User: The target is an anti-anti-sigma factor from Kineococcus.

Target sequence: MRRPVLDTTGPRALSPTWPTLQEPPLRLREAPETDDDGRRHLELTGEFDAASVELVCAAVEHLLRPGQDVVVDVGAVTYCDTAAARALLACAHQATAARRRVFVVNARPFLRRLLASVGAEDLLGLDAP

Starting nanobody, numbered sequentially: QVQLVESGGGLVQAGGSLRLSCAASGRTDGILWMGWFRQAPGKERDIVAAIDWRDGSTYYADSVKGRFTISRDNAKNTVYLQMNSLKPEDTAVYYCNALVVDSDGEILYLSWGQGTQVTVSS

Predicted complex (target, then binder):
């Protein structure tokens, strides 16, 4: 059985529509090739919260193959909570132990502040200048 | 979509071994990796081990390194988790999962099995 995400009693239970195959709150797109610096790119679109943490971490781990750093492009992220930000930092710490880096780029101001608040501002290194 | 079926769970004494299996079926050509998560009562679900479908690289959580081994049967789209030197803290529901890319090669998603109980008694 797949993980049930449709049986919450919260606000989603008040939707006027029938249960349908809707776009997930967060979409992940893997860029097909490395960039000129040998990095793989993962594009996040939508709401990055605790429900998406496992997917994002799995994707980052998949892209952190030998010889490849990962760039997580969050320019299209419209929402992020503290749990999701902490999970991304944890994934990056594992990468650092293996001499690989996870970078976050295109963070909107709210997300830059959130990342700083959880101690993850060093992930923004490619955006620093 | 991808369907995942786990088997091999059960009750075992501390120090013992179990082997979990997870068979993938359906649209399996989009699988990027497969792995195992576990959830103990009252705890969040945590990754245990994973194996990349393209190059066979493995990942293990620190708590299981040296005791658990993930492997793959290429012909059967099946992953295995060999669990040795089991401890009571390994007691959990173990879920197989897969990271999958859609048919357009663009959108990533997770597919999950139903879970199999592993209980390690003192």
């Amino acid at each position: 059985m797949r993980r049930p995400v449709l049986d919450t009693t919260g606000p989603r239970a008040l939707s006027p529509t029938w249960p349908t195959l809707q776009e997930p709150p967060l979409r992940l797109r893997e860029a097909p090739e490395t960039d000129d610096d040998g990095r793989r790119h993962l594009e996040l679109t939508g709401e990055f919260d605790a429900a998406s943490v496992e997917l994002v971490c799995a994707a980052v781990e998949h892209l952190l193959r030998p010889g490849q750093d990962v760039v997580v492009d969050v320019g299209a992220v419209t929402y992020c909570d503290t749990a999701a930000a902490r999970a991304l930092l944890a994934c990056a710490h594992q990468a650092t132990a293996a001499r690989r880096r996870v970078f976050v780029v295109n963070a909107r101001p709210f997300l830059r502040r959130l990342l700083a608040s959880v101690g993850a501002e060093d992930l923004l290194g490619l955006d620093a200048p | 979509q991808v369907q995942l079926v786990e088997s091999g769970g059960g009750l075992v004494q501390a120090g013992g071994s179990l082997r979990l299996s997870c068979a993938a079926s359906g649209r399996t050509d989009g699988i990027l990796w497969m792995g195992w998560f576990r959830q103990a009562p009252g705890k969040e679900r945590d990754i245990v081990a994973a194996i990349d479908w393209r190059d066979g690289s493995t990942y293990y959580a620190d708590s299981v390194k040296g005791r658990f081994t993930i492997s793959r049967d290429n012909a059967k789209n099946t992953v295995y988790l060999q669990m040795n030197s089991l401890k009571p803290e390994d007691t959990a529901v173990y879920y197989c999962n897969a990271l999958v890319v859609d048919s357009d090669g663009e959108i990533l998603y997770l597919s999950w099995g139903q879970g199999t109980q592993v209980t390690v008694s003192s």

All structures and effects discussed here are predictions, not measurements.

What does L110I, in the nanobody's CDR3, do?

Reply: It is computed to be unfavorable. L110 rests against the target's helical residues E54 and L55, whereas isoleucine yields no reliable binding pose. Branching closer to the backbone may spoil the fit. The starting design remains the parent sequence.

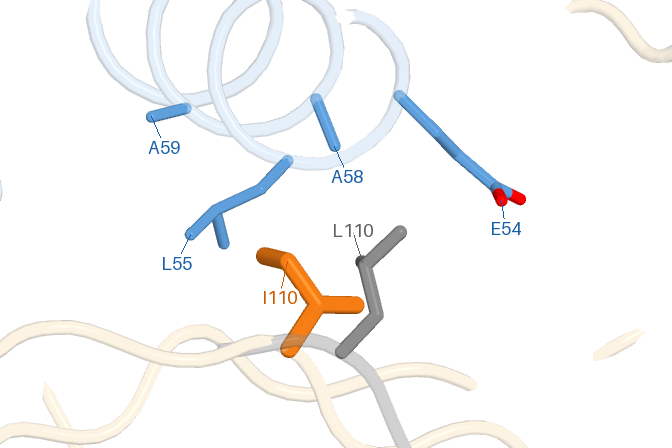
L110I near target E54, L55, A58 and A59, with the old side chain gray, the new one orange and target residues blue. Dashes in these pictures mark polar contacts in a single prediction; a bond that most other predictions lack is treated as absent in the text.

User: What about V101R, also in CDR3?

Reply: The predicted effect is positive. V101 has no consistent partner, while the long, positively charged arginine forms a salt bridge with target E30. The pose shifts, costing the hydrogen bonds from binder D52 and Y59 to target H62 and Q94, and binder L108's packing against target L28. The new charge pair seems to outweigh these losses, and V101R joins the parent sequence.

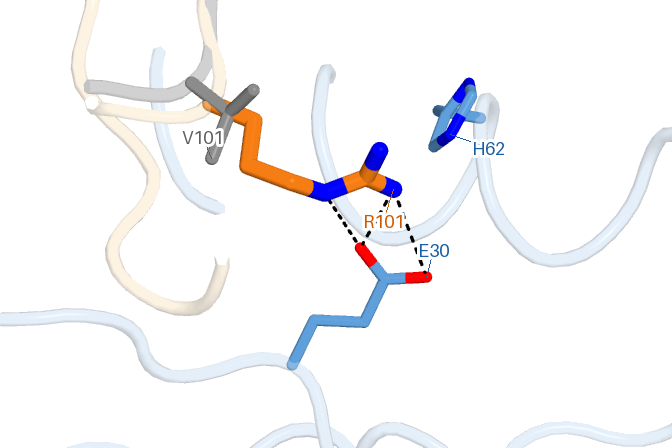
V101R with target E30 and H62.

User: How does D52E in CDR2 fare?

Reply: This variant is a better predicted binder and becomes the parent sequence. D52 lies against target R65 and forms a salt bridge with it. Glutamate keeps the packing and trades the bridge for a hydrogen bond to target H62. Its extra carbon probably provides the reach to recover that bond.

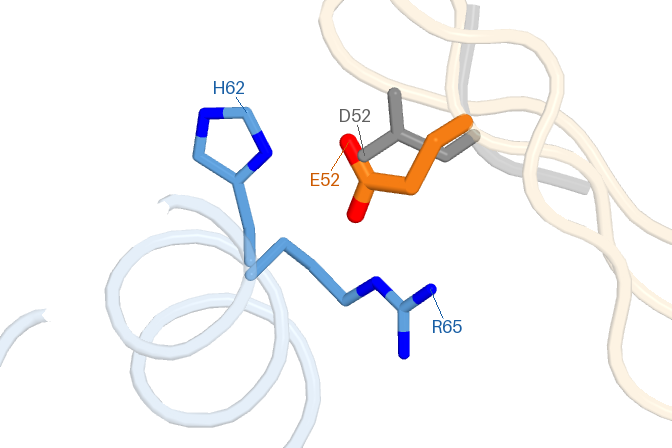
D52E with target H62 and R65.

User: And L32I in CDR1?

Reply: The predicted effect is negative, so L32 stays. Both side chains lean on target H62, but the pose moves with isoleucine. The contacts alone do not explain the decline, though leucine's shape may suit the histidine ring better.

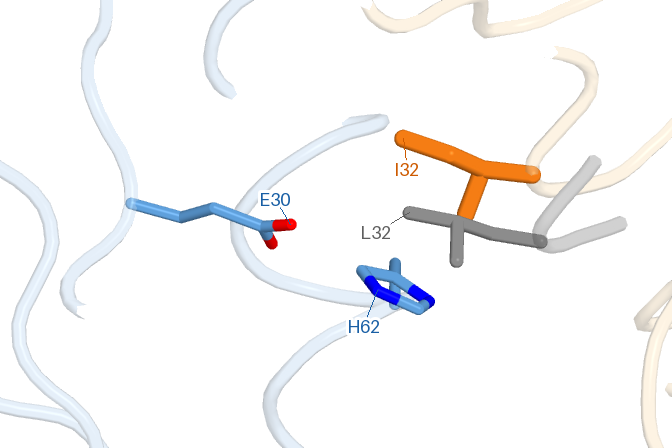
L32I with target E30 and H62.

User: What happens with L32T?

Reply: It is computed to be strongly unfavorable and is dropped. Leucine's contact with target H62 gives way to an uncertain pose. Threonine branches like isoleucine but is smaller and polar, suggesting that both shape and hydrophobic surface matter here.

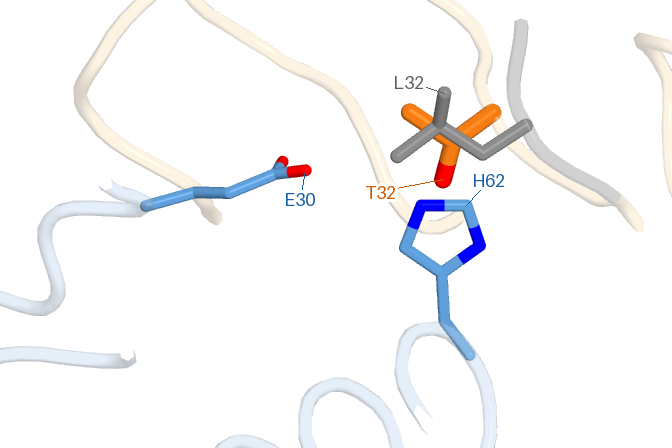
L32T with target E30 and H62.

User: What does L110Y do?

Reply: It makes a much poorer predicted binder, so L110 is retained. No dependable pose emerges with tyrosine in the place of the leucine beside target E54 and L55. Together with L110I, this suggests a site selective for leucine's shape, where an aromatic ring may be too bulky.

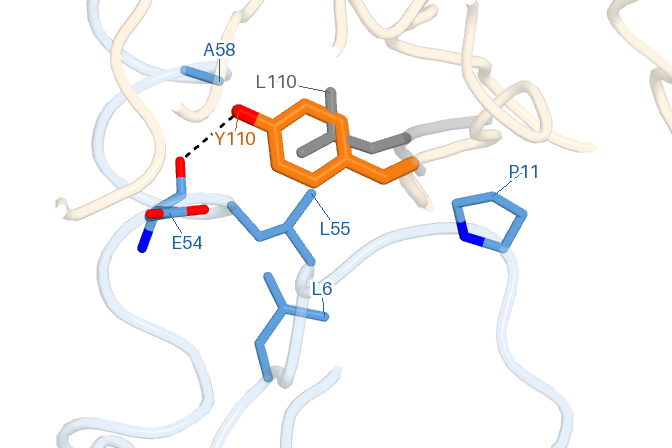
L110Y with target L6, P11, E54, L55 and A58.

User: How about I107V in CDR3?

Reply: The predicted effect is neutral, and the parent sequence is unchanged. I107 lies against R27 and R29 on a target strand, while the shorter valine keeps only R27. The packing against R29 appears to contribute little.

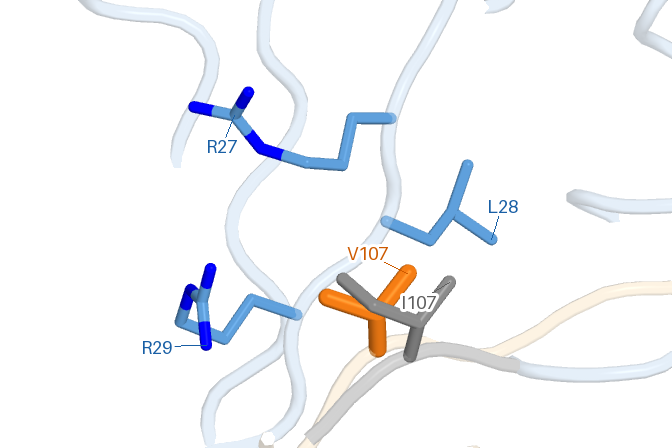
I107V with target R27, L28 and R29.

User: And L99M, in the same loop?

Reply: This edit is computed to be highly unfavorable and is discarded. L99 sits against A58 and H62 on the target helix, but methionine leaves the pose unresolved. Although also hydrophobic, its flexible, unbranched chain may fill that space less well.

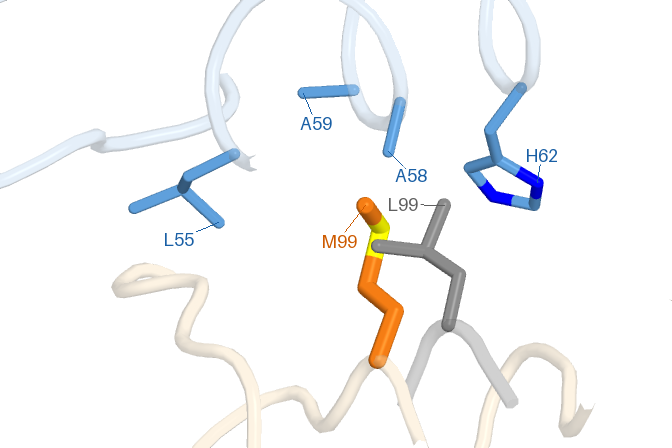
L99M with target L55, A58, A59 and H62.

User: What comes of E52T?

Reply: The variant is a poorer predicted binder, so E52 stays. Glutamate hydrogen-bonds to target H62 and lies along R65. Threonine, probably too short to reach them, has no lasting target contact, and the pose shifts.

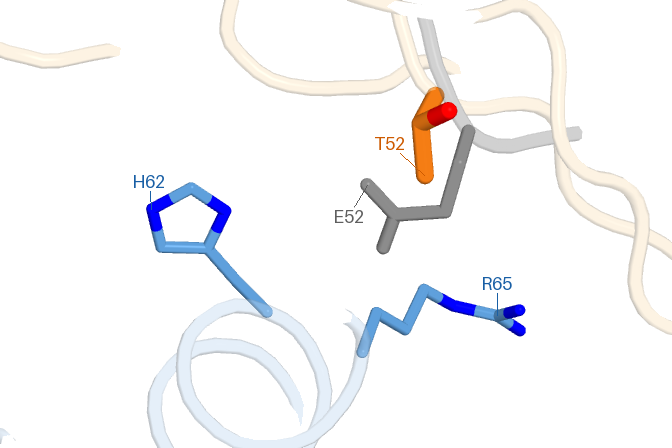
E52T with target H62 and R65.

User: What about L108T in CDR3?

Reply: Its predicted effect is negative, and it is not kept. L108 makes a backbone-to-backbone hydrogen bond with target L28 and packs against E30, whereas threonine only grazes target L55.

The pose shifts and creates new links: binder D104 and G105 make backbone hydrogen bonds with target R29 and E30, respectively, and binder E106 pairs with target R27. However, binder W33 and L99 lose their packing on target H62, and binder R45 loses its salt bridge to target E54. The gains on the strand apparently cannot repay the losses on the helix.

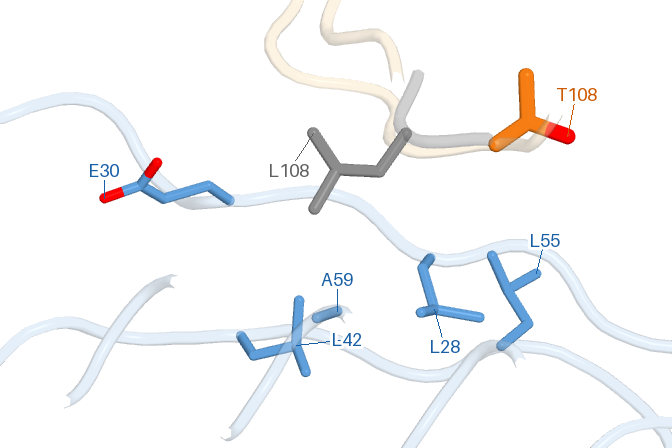
L108T with target L28, E30, L42, L55 and A59.

User: How does W33R in CDR1 fare?

Reply: It is computed to be strongly favorable and enters the parent sequence. W33 packs against target A58 and H62, while arginine only brushes A58, E61 and H62. Binder L99 also gains contact with target A59. Removing the bulky ring may let the helix settle against L99, and a positive charge may suit nearby E61, but the contacts do not fully explain so large a gain.

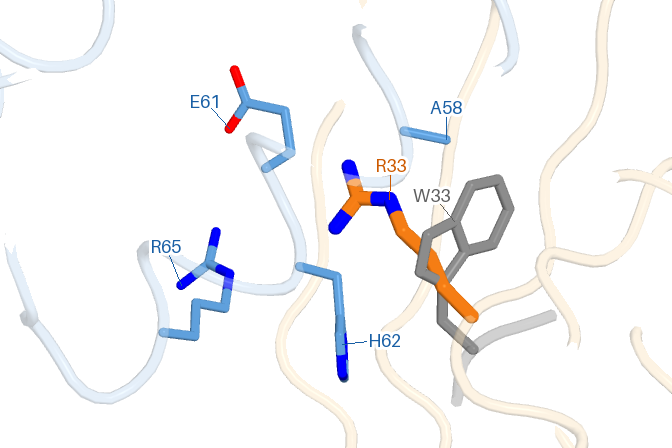
W33R with target A58, E61, H62 and R65.

User: What does T58W in CDR2 do?

Reply: Predicted binding is essentially unchanged, so T58 remains. Threonine has no regular partner, and even tryptophan only skims target R65, suggesting a peripheral position. Binder L99 loses its contact with target A59 at no evident cost, so that contact alone is unlikely to explain the W33R gain.

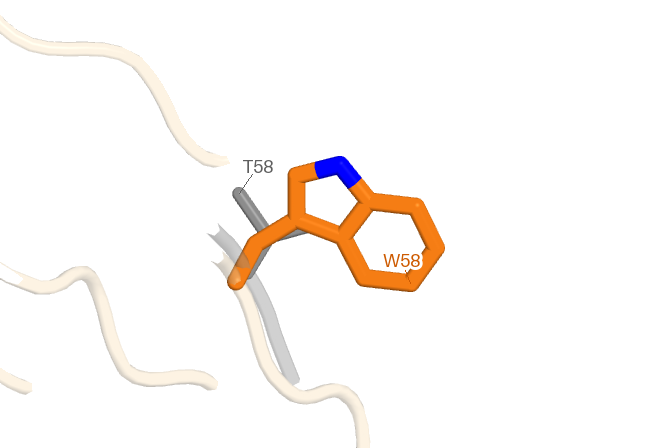
T58W, with no target residue near enough to be drawn.

User: And its neighbor, with Y59R?

Reply: This edit is computed to be neutral and is not carried forward. Y59 has only a glancing contact with target Q94. Arginine packs against target E61 and forms a salt bridge with it, and in the shifted pose binder R33 also pairs with E61. These bridges bring no net benefit, perhaps because water competes for the charges.

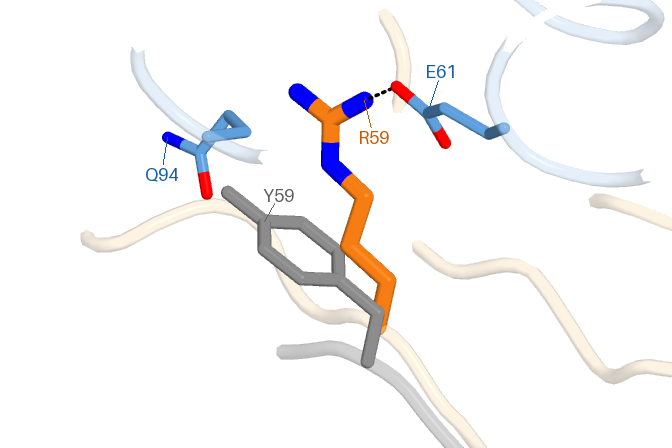
Y59R with target E61 and Q94.

User: What happens with I107T?

Reply: The variant is about as good a predicted binder as the parent sequence, which keeps I107. Packing against target R27 and R29 fades to faint contact with L28 and R29. As with valine, this suggests that the interface depends little on this side chain.

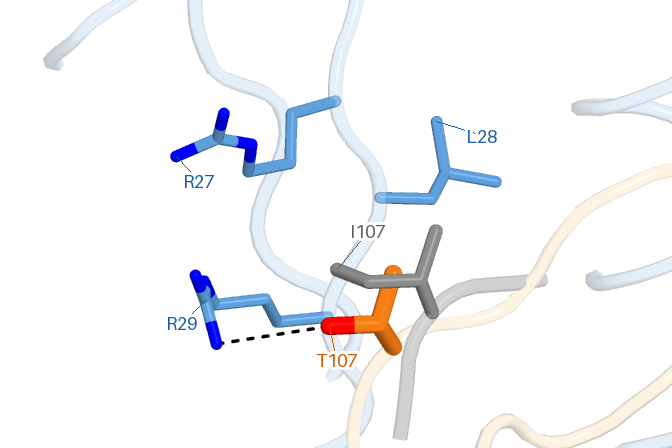
I107T with target R27, L28 and R29.

User: What about E52R?

Reply: The predicted effect is strongly negative, so the edit is dropped. Glutamate's hydrogen bond to target H62 and packing on H62 and R65 disappear. Arginine turns to target E61, forming a salt bridge and a hydrogen bond to its backbone. Binder R33 gains packing on target A58, while binder L99 loses A59. Giving up H62 and placing a positive charge near R65 plausibly cost more than the new bonds return.

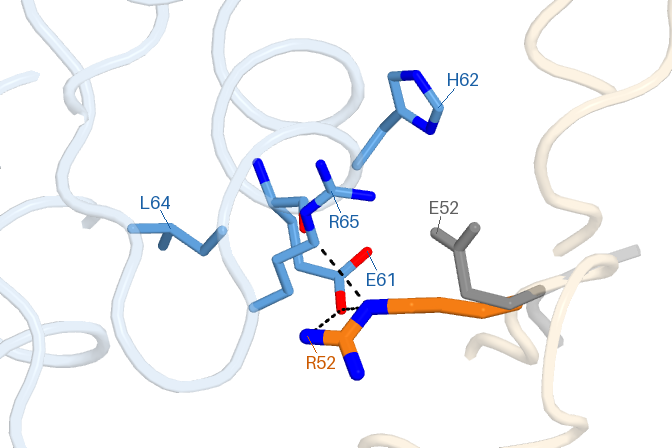
E52R with target E61, H62, L64 and R65.

User: And E52Q?

Reply: It is computed to be unfavorable, and E52 is retained. Glutamine has glutamate's length without its charge, and the contacts with target H62 and R65 dwindle to a light touch on E61 and H62. The pose shifts, with binder L108 replacing L99 against target A59. Length alone therefore seems insufficient.

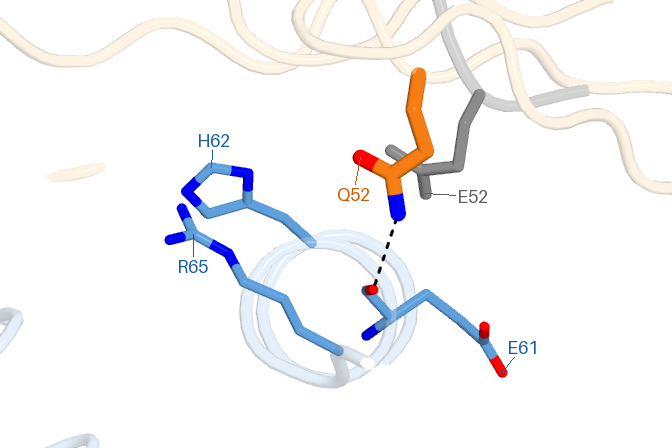
E52Q with target E61, H62 and R65.

User: What does S57Q in CDR2 do?

Reply: Its predicted effect is negligible, leaving the parent sequence as it is. Serine just reaches target R65, and glutamine finds no stable partner. Binder R33 gains a salt bridge to target E61, again without a net benefit.

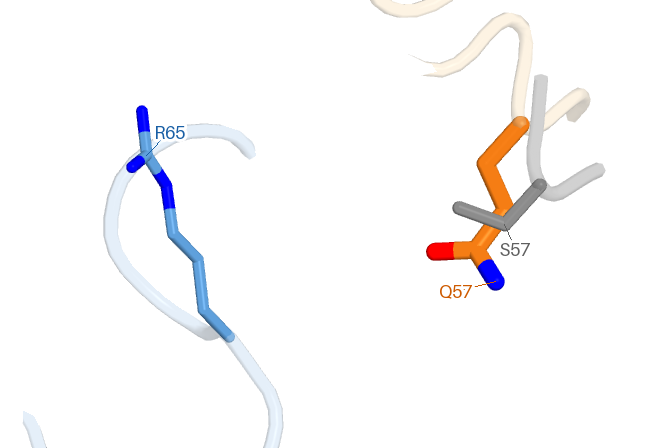
S57Q with target R65.

User: Which design comes out best overall?

Reply: The one carrying V101R, D52E and W33R. It is a much better predicted binder than the starting design, and its interface is modelled with confidence.

Final sequence: QVQLVESGGGLVQAGGSLRLSCAASGRTDGILRMGWFRQAPGKERDIVAAIEWRDGSTYYADSVKGRFTISRDNAKNTVYLQMNSLKPEDTAVYYCNALVRDSDGEILYLSWGQGTQVTVSS

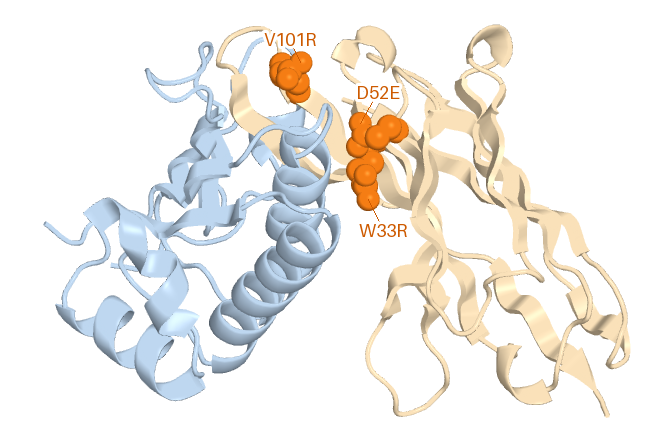
The whole final complex, with the target pale blue, the binder pale orange and the side chains that differ from the start as orange spheres.

User: What does this target want from a binder?

Reply: The predictions favor closely fitting leucines against the target helix: binder L32 on H62, L99 on A58, A59 and H62, and L110 on E54 and L55. Binder L108 appears to anchor CDR3 on the strand at target L28 and E30. Binder E106 adds a salt bridge to target R29 and a backbone bond to E30, while framework F37, R45 and W112 surround target E54, though none of these four is varied.

Among charged residues, the predictions favor binder R101 opposite target E30, a long acidic side chain at binder position 52 beside target H62 and R65, and arginine over tryptophan at binder position 33. Binder positions 57, 58, 59 and 107 tolerate the edits tried.

They disfavor replacing the four leucines, even with the similar hydrophobic residues tried at 32, 99 and 110, and putting a short, neutral or positive side chain at 52. Extra salt bridges to target E61 bring no predicted gain, and the variants that give up packing on H62 at positions 52 or 99 are poorer predicted binders.